# Substitutions in a nanobody against UPF0102 protein UV73_C0011G0003

The starting design was a nanobody (VHH) modelled across a helix, a loop and a strand of its target, UPF0102 protein UV73_C0011G0003 from the Patescibacteria group. All structures and outcomes here were computed, not measured.

Target sequence: MKKFNRATGRLAEDMATDALLKNGFKIIQRNYANRYGEIDIIAKDGETVVFIEVKAKTGNRFGTPEEMINRKKLTKIRQMAEIYMSDKNSLCRIDVVAIILNNNKQLVSLSHYRNVY

Starting design: QVQLQESGGGLVQPGGSLRLSCAASGFTLSEDTMYWVRQAPEKGLEWVSTILGIIGSIYYKDSVKGRFTVSRDNAKNTLYLQMNSLKPEDAAQYYCAKPDDYGGGVYSGSYSRGQGTQVTVSS

Computed backbone of the complex, before any changes:
Amino acid sequence: MKKFNRATGRLAEDMATDALLKNGFKIIQRNYANRYGEIDIIAKDGETVVFIEVKAKTGNRFGTPEEMINRKKLTKIRQMAEIYMSDKNSLCRIDVVAIILNNNKQLVSLSHYRNVY
Amino acid sequence: QVQLQESGGGLVQPGGSLRLSCAASGFTLSEDTMYWVRQAPEKGLEWVSTILGIIGSIYYKDSVKGRFTVSRDNAKNTLYLQMNSLKPEDAAQYYCAKPDDYGGGVYSGSYSRGQGTQVTVSS
Repeated sequence: MKKFNRATGRLAEDMATDALLKNGFKIIQRNYANRYGEIDIIAKDGETVVFIEVKAKTGNRFGTPEEMINRKKLTKIRQMAEIYMSDKNSLCRIDVVAIILNNNKQLVSLSHYRNVY
Repeated sequence: QVQLQESGGGLVQPGGSLRLSCAASGFTLSEDTMYWVRQAPEKGLEWVSTILGIIGSIYYKDSVKGRFTVSRDNAKNTLYLQMNSLKPEDAAQYYCAKPDDYGGGVYSGSYSRGQGTQVTVSS
């Protein structure tokens, strides 16, 4: 579920995807969902499966890792990751990509927090 | 060294068209996110469009959607803005811009841009 309007959420998710690709990740799928929730991006970093939550805010202020990382949301993602990985023999982790845009849809900051669970 | 040079501006009547060019050097344009921004007199920089580097998704300010089209020619390392159905409120100095990438995925909000090209829409 996006935390701001849909157009801004799609832009931020695309920016996160583009940043992952620039850093050598391969995208497995986006917007994976089941009855328990949604995972924004599933990717591979080498052989490791990475579940990525995209956190985006509008403004000129960005938060600390504590403000940008929602522990309740990460618990949900972990539960969904366990289901996704139940028939796989790969390592996995959970990452957060935190994006702040200004009121003109311009990138203020993009931070990739690895292995946040 | 990153260099950006805009061209293609000029004087047009309302409803007219222009194609702006942004020649880039010092980086591979198709691998970086690029912006078109504009500045009217006594106004700050206004976002017009974004093209994502690798995935190529293009986003437009609502007021230009359907009238402006971004494209790029990777062989010429050049970004374009096709502007159709121009209105008086589109008159501005237009810049292409690249967010400065200092590594590590952290951006400070600074941008590289050219000197711009003037678009004037008469009456």

Numbering is sequential along each chain and follows no antibody scheme. CDR2 lay along the target helix, with binder L52, I54, I55, S57 and Y59 covering a face that included the acidic D14 and D18. In CDR1, D32 formed a salt bridge with target K22. Binder Y35, W47, Y107 and Y111 met the target's loop and strand between N104 and L110.

## Step 1: L52R/Y107L

The L52R/Y107L variant's predicted binding fell far below that of the starting design, which remained the running best. L52 in CDR2 had rested on target D14, M15 and D18, and Y107 in CDR3 on target L107, S109 and L110. Arginine might seem suited to the aspartates, but it may have fitted poorly against the methionine between them. No reliable pose emerged, and either substitution could have been responsible.

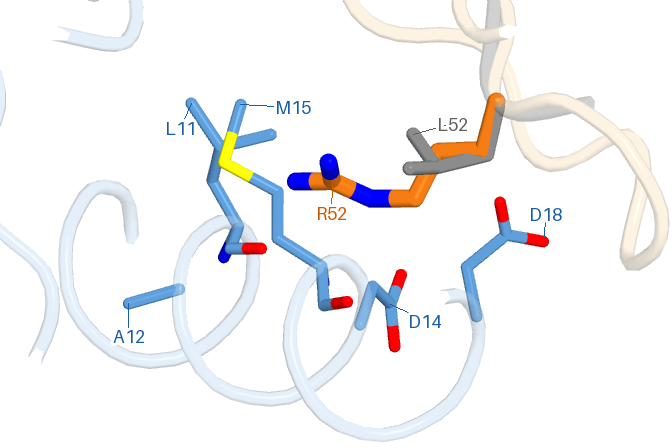
L52R laid onto the earlier pose, with the old side chain gray, the new one orange and target L11, A12, D14, M15 and D18 blue. Throughout, dashed lines are the polar contacts of just the one model drawn; the text follows the consensus of the predictions, so the two can differ.

## Step 2: L52F/Y111G

The takeaway for L52F/Y111G was that predicted binding deteriorated. F52 kept the leucine's partners and also reached target L11, while glycine in CDR3 removed Y111's hydrogen bond to the target L107 backbone. The nanobody shifted, gaining contacts on the helix but losing Y35's hold on the target loop and I54's backbone bond to target D18.

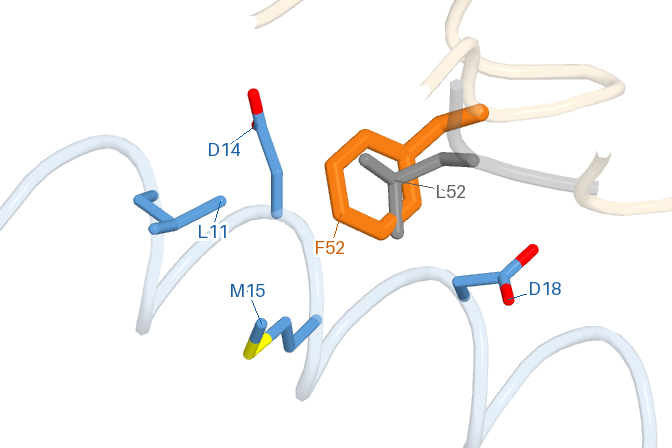
L52F beside target L11, D14, M15 and D18.

## Step 3: L52W/I55H

In the L52W/I55H variant, predicted recognition of the target was far poorer. Both original CDR2 side chains had lain against target D14, and the I55 backbone had bonded to target D18. The variant could not be placed with confidence. Tryptophan's bulk or histidine's polarity may have disturbed this aliphatic patch.

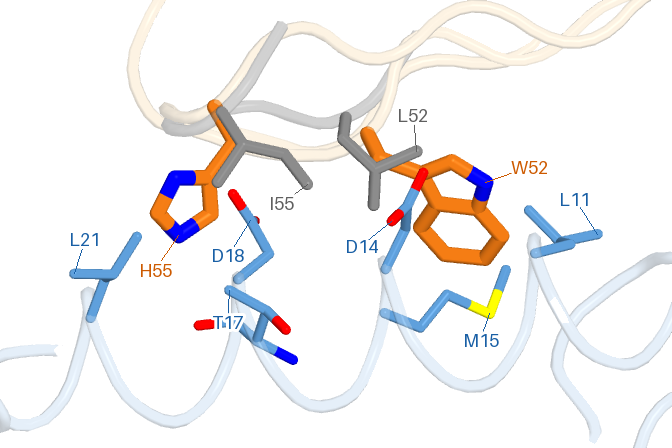
L52W/I55H laid onto the earlier pose, near target D14, M15, T17 and D18.

## Step 4: E31P/G105A

It would seem that E31P/G105A left predicted affinity about where it was, and the pair was not kept. In CDR1, E31 had only grazed target K22, whereas P31 accepted a hydrogen bond from it through the backbone. A105 in CDR3, like the glycine before it, merely brushed the target strand.

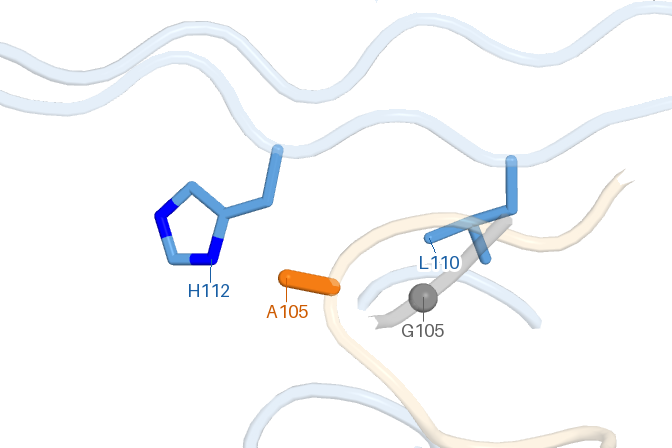
G105A near target L110 and H112.

## Step 5: G53R

The consequence of G53R for predicted complex formation was a large loss. G53 in CDR2 had sat just within reach of target D18, yet arginine gave no dependable pose despite its complementary charge. The position probably lacked room for a long side chain, or needed glycine's backbone freedom.

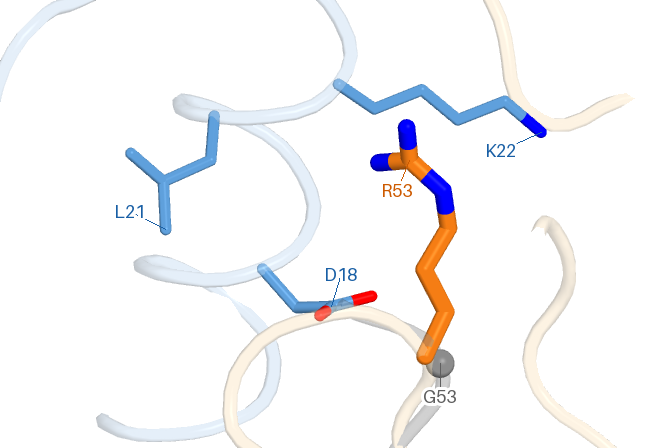
G53R with target D18, L21 and K22.

## Step 6: G53S

The G53S variant underperformed the running best in predicted binding. Where glycine had made little contact, serine hydrogen-bonded to target D18 and K22. However, binder D32 lost its salt bridge to that lysine, and L52 lost its packing against that aspartate. The new bonds apparently displaced more useful interactions.

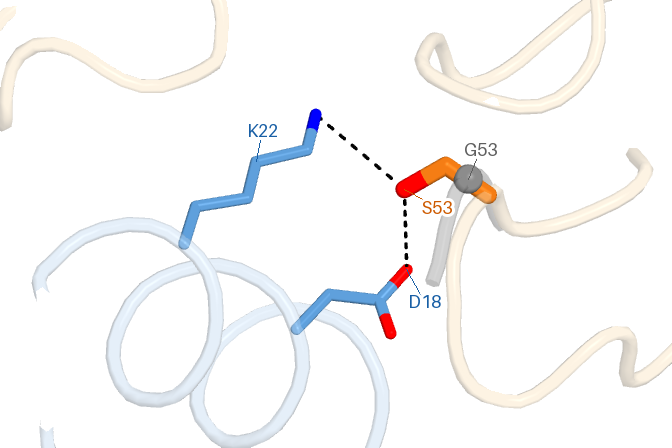
G53S beside target D18 and K22.

## Step 7: I54Y/D101Y

For I54Y/D101Y, the upshot was improved predicted binding, and the variant became the running best. Y54 in CDR2 kept the backbone bond to target D18 and the packing against L21 and K22, and now leaned on D18 too. In CDR3, Y101 settled against target K22, which the aspartate had scarcely reached. Binder Y107 also gained a hydrogen bond to the target L107 backbone. Aromatic rings can cover the hydrocarbon stem of a lysine, which may explain the pair's benefit.

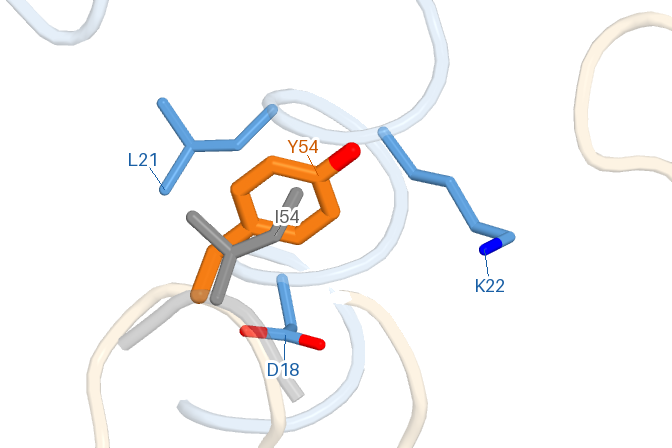
I54Y with target D18, L21 and K22.

## Step 8: S57K/G104Y

With S57K/G104Y, modelled recognition of the target was poorer. In CDR2, K57 replaced serine's hydrogen bond to target D14 with a salt bridge, but brought its positive charge close to target R10. In CDR3, Y104 exchanged glycine's backbone bond to target N23 for packing against target N23, F25, H112 and R114. Repulsion or the lost bond may have outweighed the added surface.

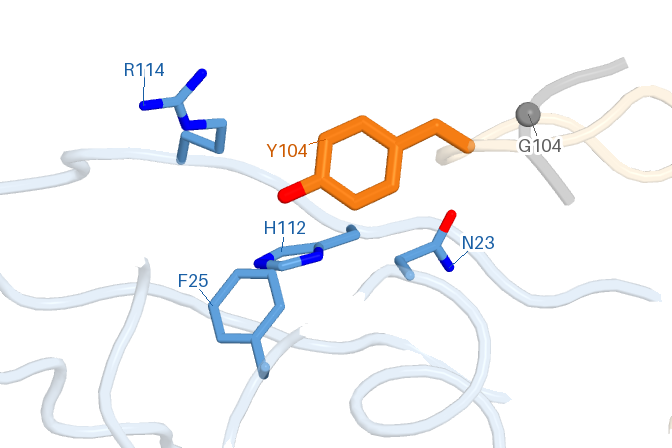
G104Y with target N23, F25, H112 and R114, the old binder laid onto the new pose.

## Step 9: Y54W

Y54W appeared to leave predicted affinity far lower. Tryptophan made the same contacts as tyrosine with target D18, L21 and K22, but neighbouring binder G53 lost the backbone hydrogen bond it made to D18 in the running best. The larger ring may have nudged CDR2, although the contacts hardly explained so large a drop.

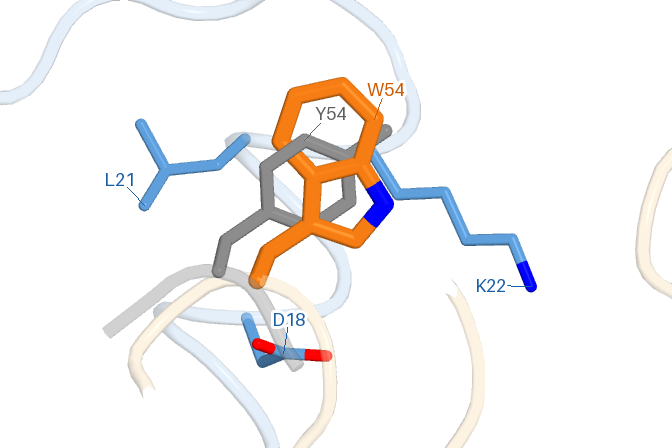
Y54W against target D18, L21 and K22.

## Step 10: E31D/Y54Q

For computed complex formation, E31D/Y54Q meant a loss. D31 lacked the backbone bond that E31 made to target K22 in the running best. Q54 kept its backbone bond to target D18 but packed only against L21. Binder L52 and I55 also lost contacts with target D18, as did Y107 with target S109. Glutamine probably covered the helix less well than tyrosine, though its effect was not isolated.

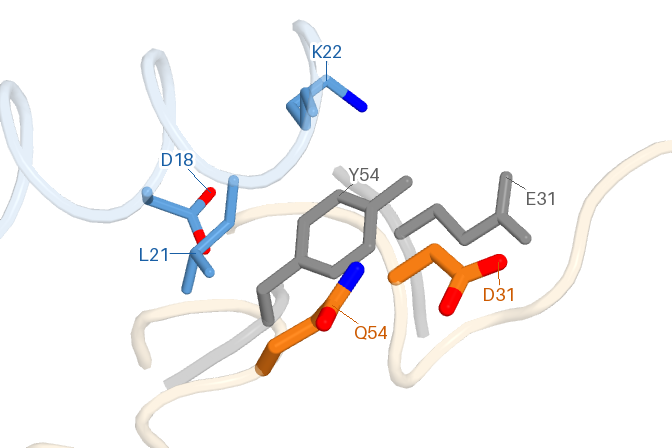
E31D/Y54Q near target D18, L21 and K22.

## Step 11: Y35F/G53L

The Y35F/G53L variant's predicted binding trailed the running best by a wide margin, and no trustworthy pose was found. Y35 in CDR1 had lain against target Q106 and bonded to the target L107 backbone, and phenylalanine lacks the hydroxyl for that bond. Leucine added bulk where the G53 backbone had met target D18. Given the earlier results at position 53, G53L alone might have sufficed.

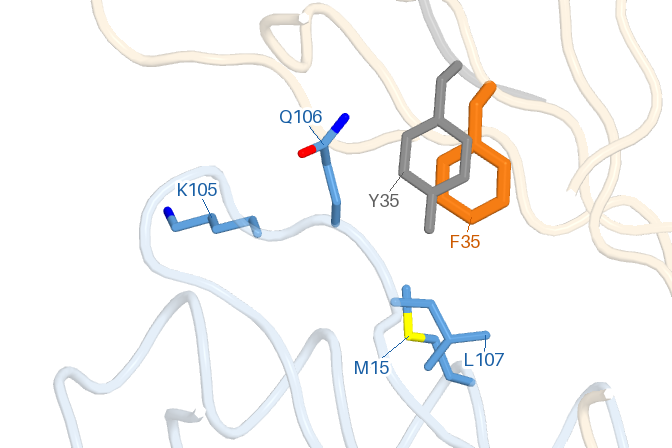
Y35F among target M15, K105, Q106 and L107.

## Step 12: Y54D

The takeaway for Y54D was a sharp deterioration in predicted binding. The ring that had covered target D18, L21 and K22 was gone, and the variant's placement was uncertain. A short, negative side chain would be expected to lose that packing and to repel D18.

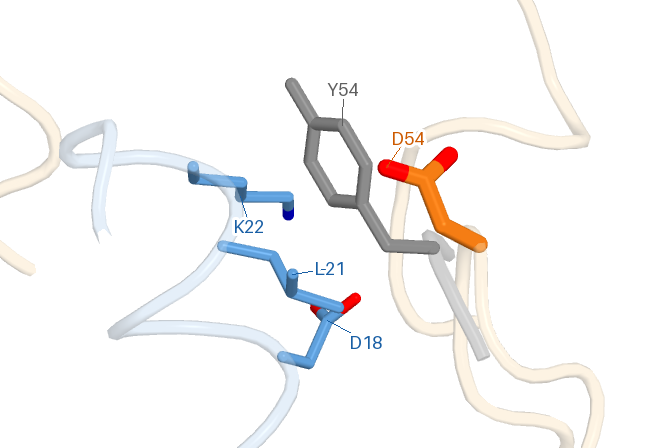
Y54D with target D18, L21 and K22.

## Step 13: G105N

In the G105N variant, predicted recognition of the target was better, and the substitution joined I54Y/D101Y in the running best. G105 had skimmed target K22 and N23 on the helix, whereas N105 hydrogen-bonded to the backbone of target H112 on the strand. Binder V106 gained packing against target L107 and a backbone-to-backbone bond with L110, and framework W47 reached target Q106. In exchange, binder Y107 let go of target L107, and framework L45 of target N104. Asparagine seems to have helped align CDR3 with the strand.

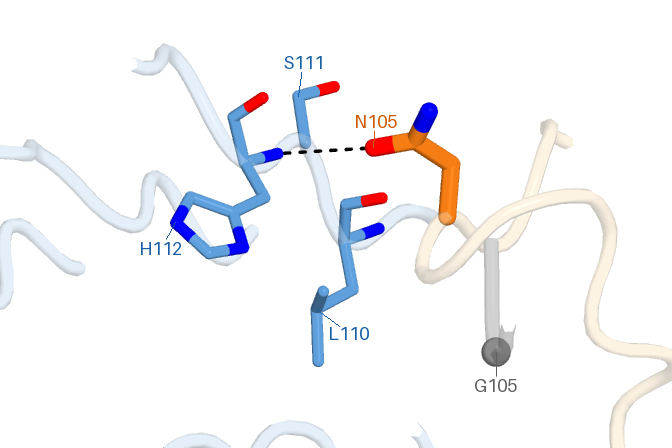
G105N with target L110, S111 and H112, the old binder laid onto the new pose.

## Step 14: S57T/S108G

It would seem that S57T/S108G left predicted affinity higher, and both were carried into the running best. T57 gave up serine's hydrogen bond to target D14, while G108 in CDR3 kept the backbone pairing with target V108. Binder Y59 gained packing against target D14 and a bond to the R10 backbone, and L45 regained target N104. Binder W47 lost target Q106, and Y111 its bond to target L107. The benefit may have been indirect, and neither substitution could be credited alone.

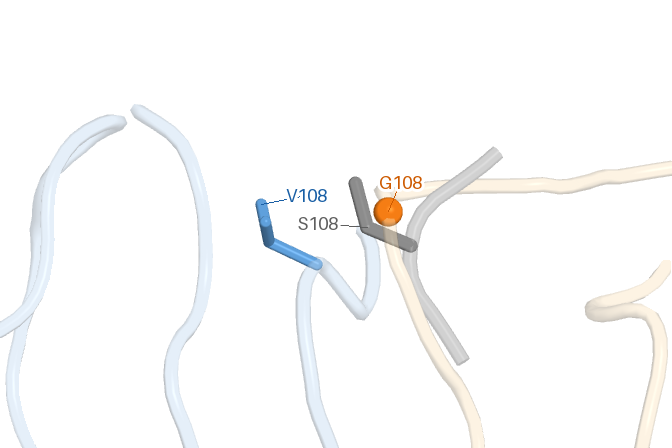
S108G beside target V108.

## Step 15: G109I

The effect of G109I on predicted complex formation was a large loss. G109 in CDR3 had paired its backbone with that of target V108, whereas isoleucine lay against target L107 and S109 without that bond. Binder Y111 recovered its bond to target L107, but L52 lost its packing against target D18. Side-chain contact was apparently a poor replacement for backbone pairing.

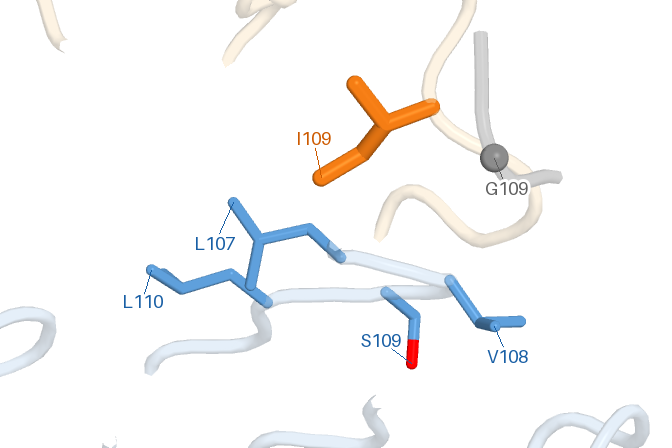
G109I along target L107, V108, S109 and L110.

## Step 16: Y54I/V106I

The Y54I/V106I variant greatly underperformed the running best in predicted binding. Both positions kept their partners: target D18, L21 and K22 for I54, and target L107, S109 and L110 for I106. The losses came elsewhere, in binder Y59's bond to target R10 and packing against D14, and in binder P99's packing against target L107. The local contacts did not explain the drop or show which substitution caused it.

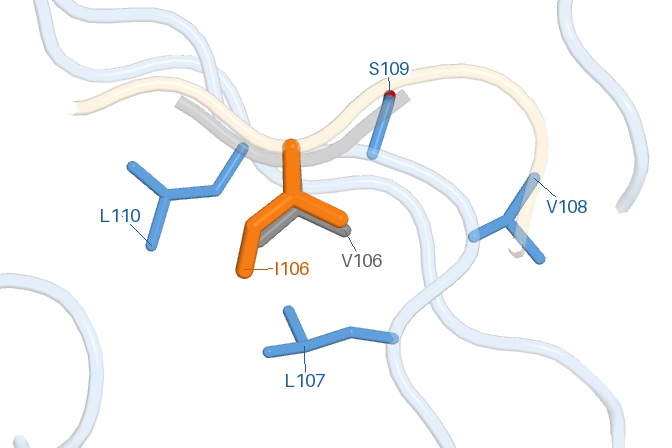
V106I along target L107, V108, S109 and L110.

## The final design

The best design overall came from step 14 and carried I54Y/S57T/D101Y/G105N/S108G. Its predicted binding was far better than the starting design's, and its interface was modelled with confidence.

Final sequence: QVQLQESGGGLVQPGGSLRLSCAASGFTLSEDTMYWVRQAPEKGLEWVSTILGYIGTIYYKDSVKGRFTVSRDNAKNTLYLQMNSLKPEDAAQYYCAKPDYYGGNVYGGSYSRGQGTQVTVSS

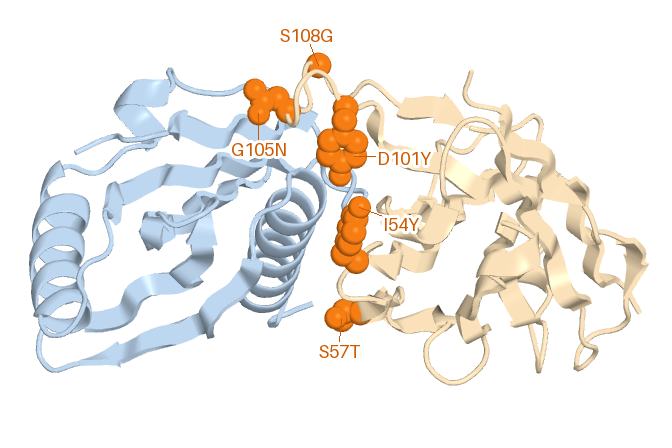
The whole final complex, with the target pale blue, the binder pale orange and the side chains that differ from the start as orange spheres.

## What this target wants from a binder

On the target helix, the predictions favored leucine at binder position 52, glycine at 53, tyrosine at 54 and isoleucine at 55, with the CDR2 backbone bonding to target D18. Binder Y59 engaged target R10, L11 and D14, while an acidic D32 and an aromatic Y101 shared target K22.

On the target strand, they favored a CDR3 that bonded to the exposed backbone, using asparagine at 105, a compact hydrophobic valine at 106 and glycines at 108 and 109. Binder Y35, L45, W47 and P99 held the adjoining target loop.

The clearest things to avoid were a side chain at binder position 53, tryptophan or aspartate at 54, and isoleucine at 109. Larger residues at 52 and lysine at 57 also looked unfavorable, though they were tested only in pairs. Added contacts tended not to improve predicted binding when they cost an existing backbone bond or salt bridge.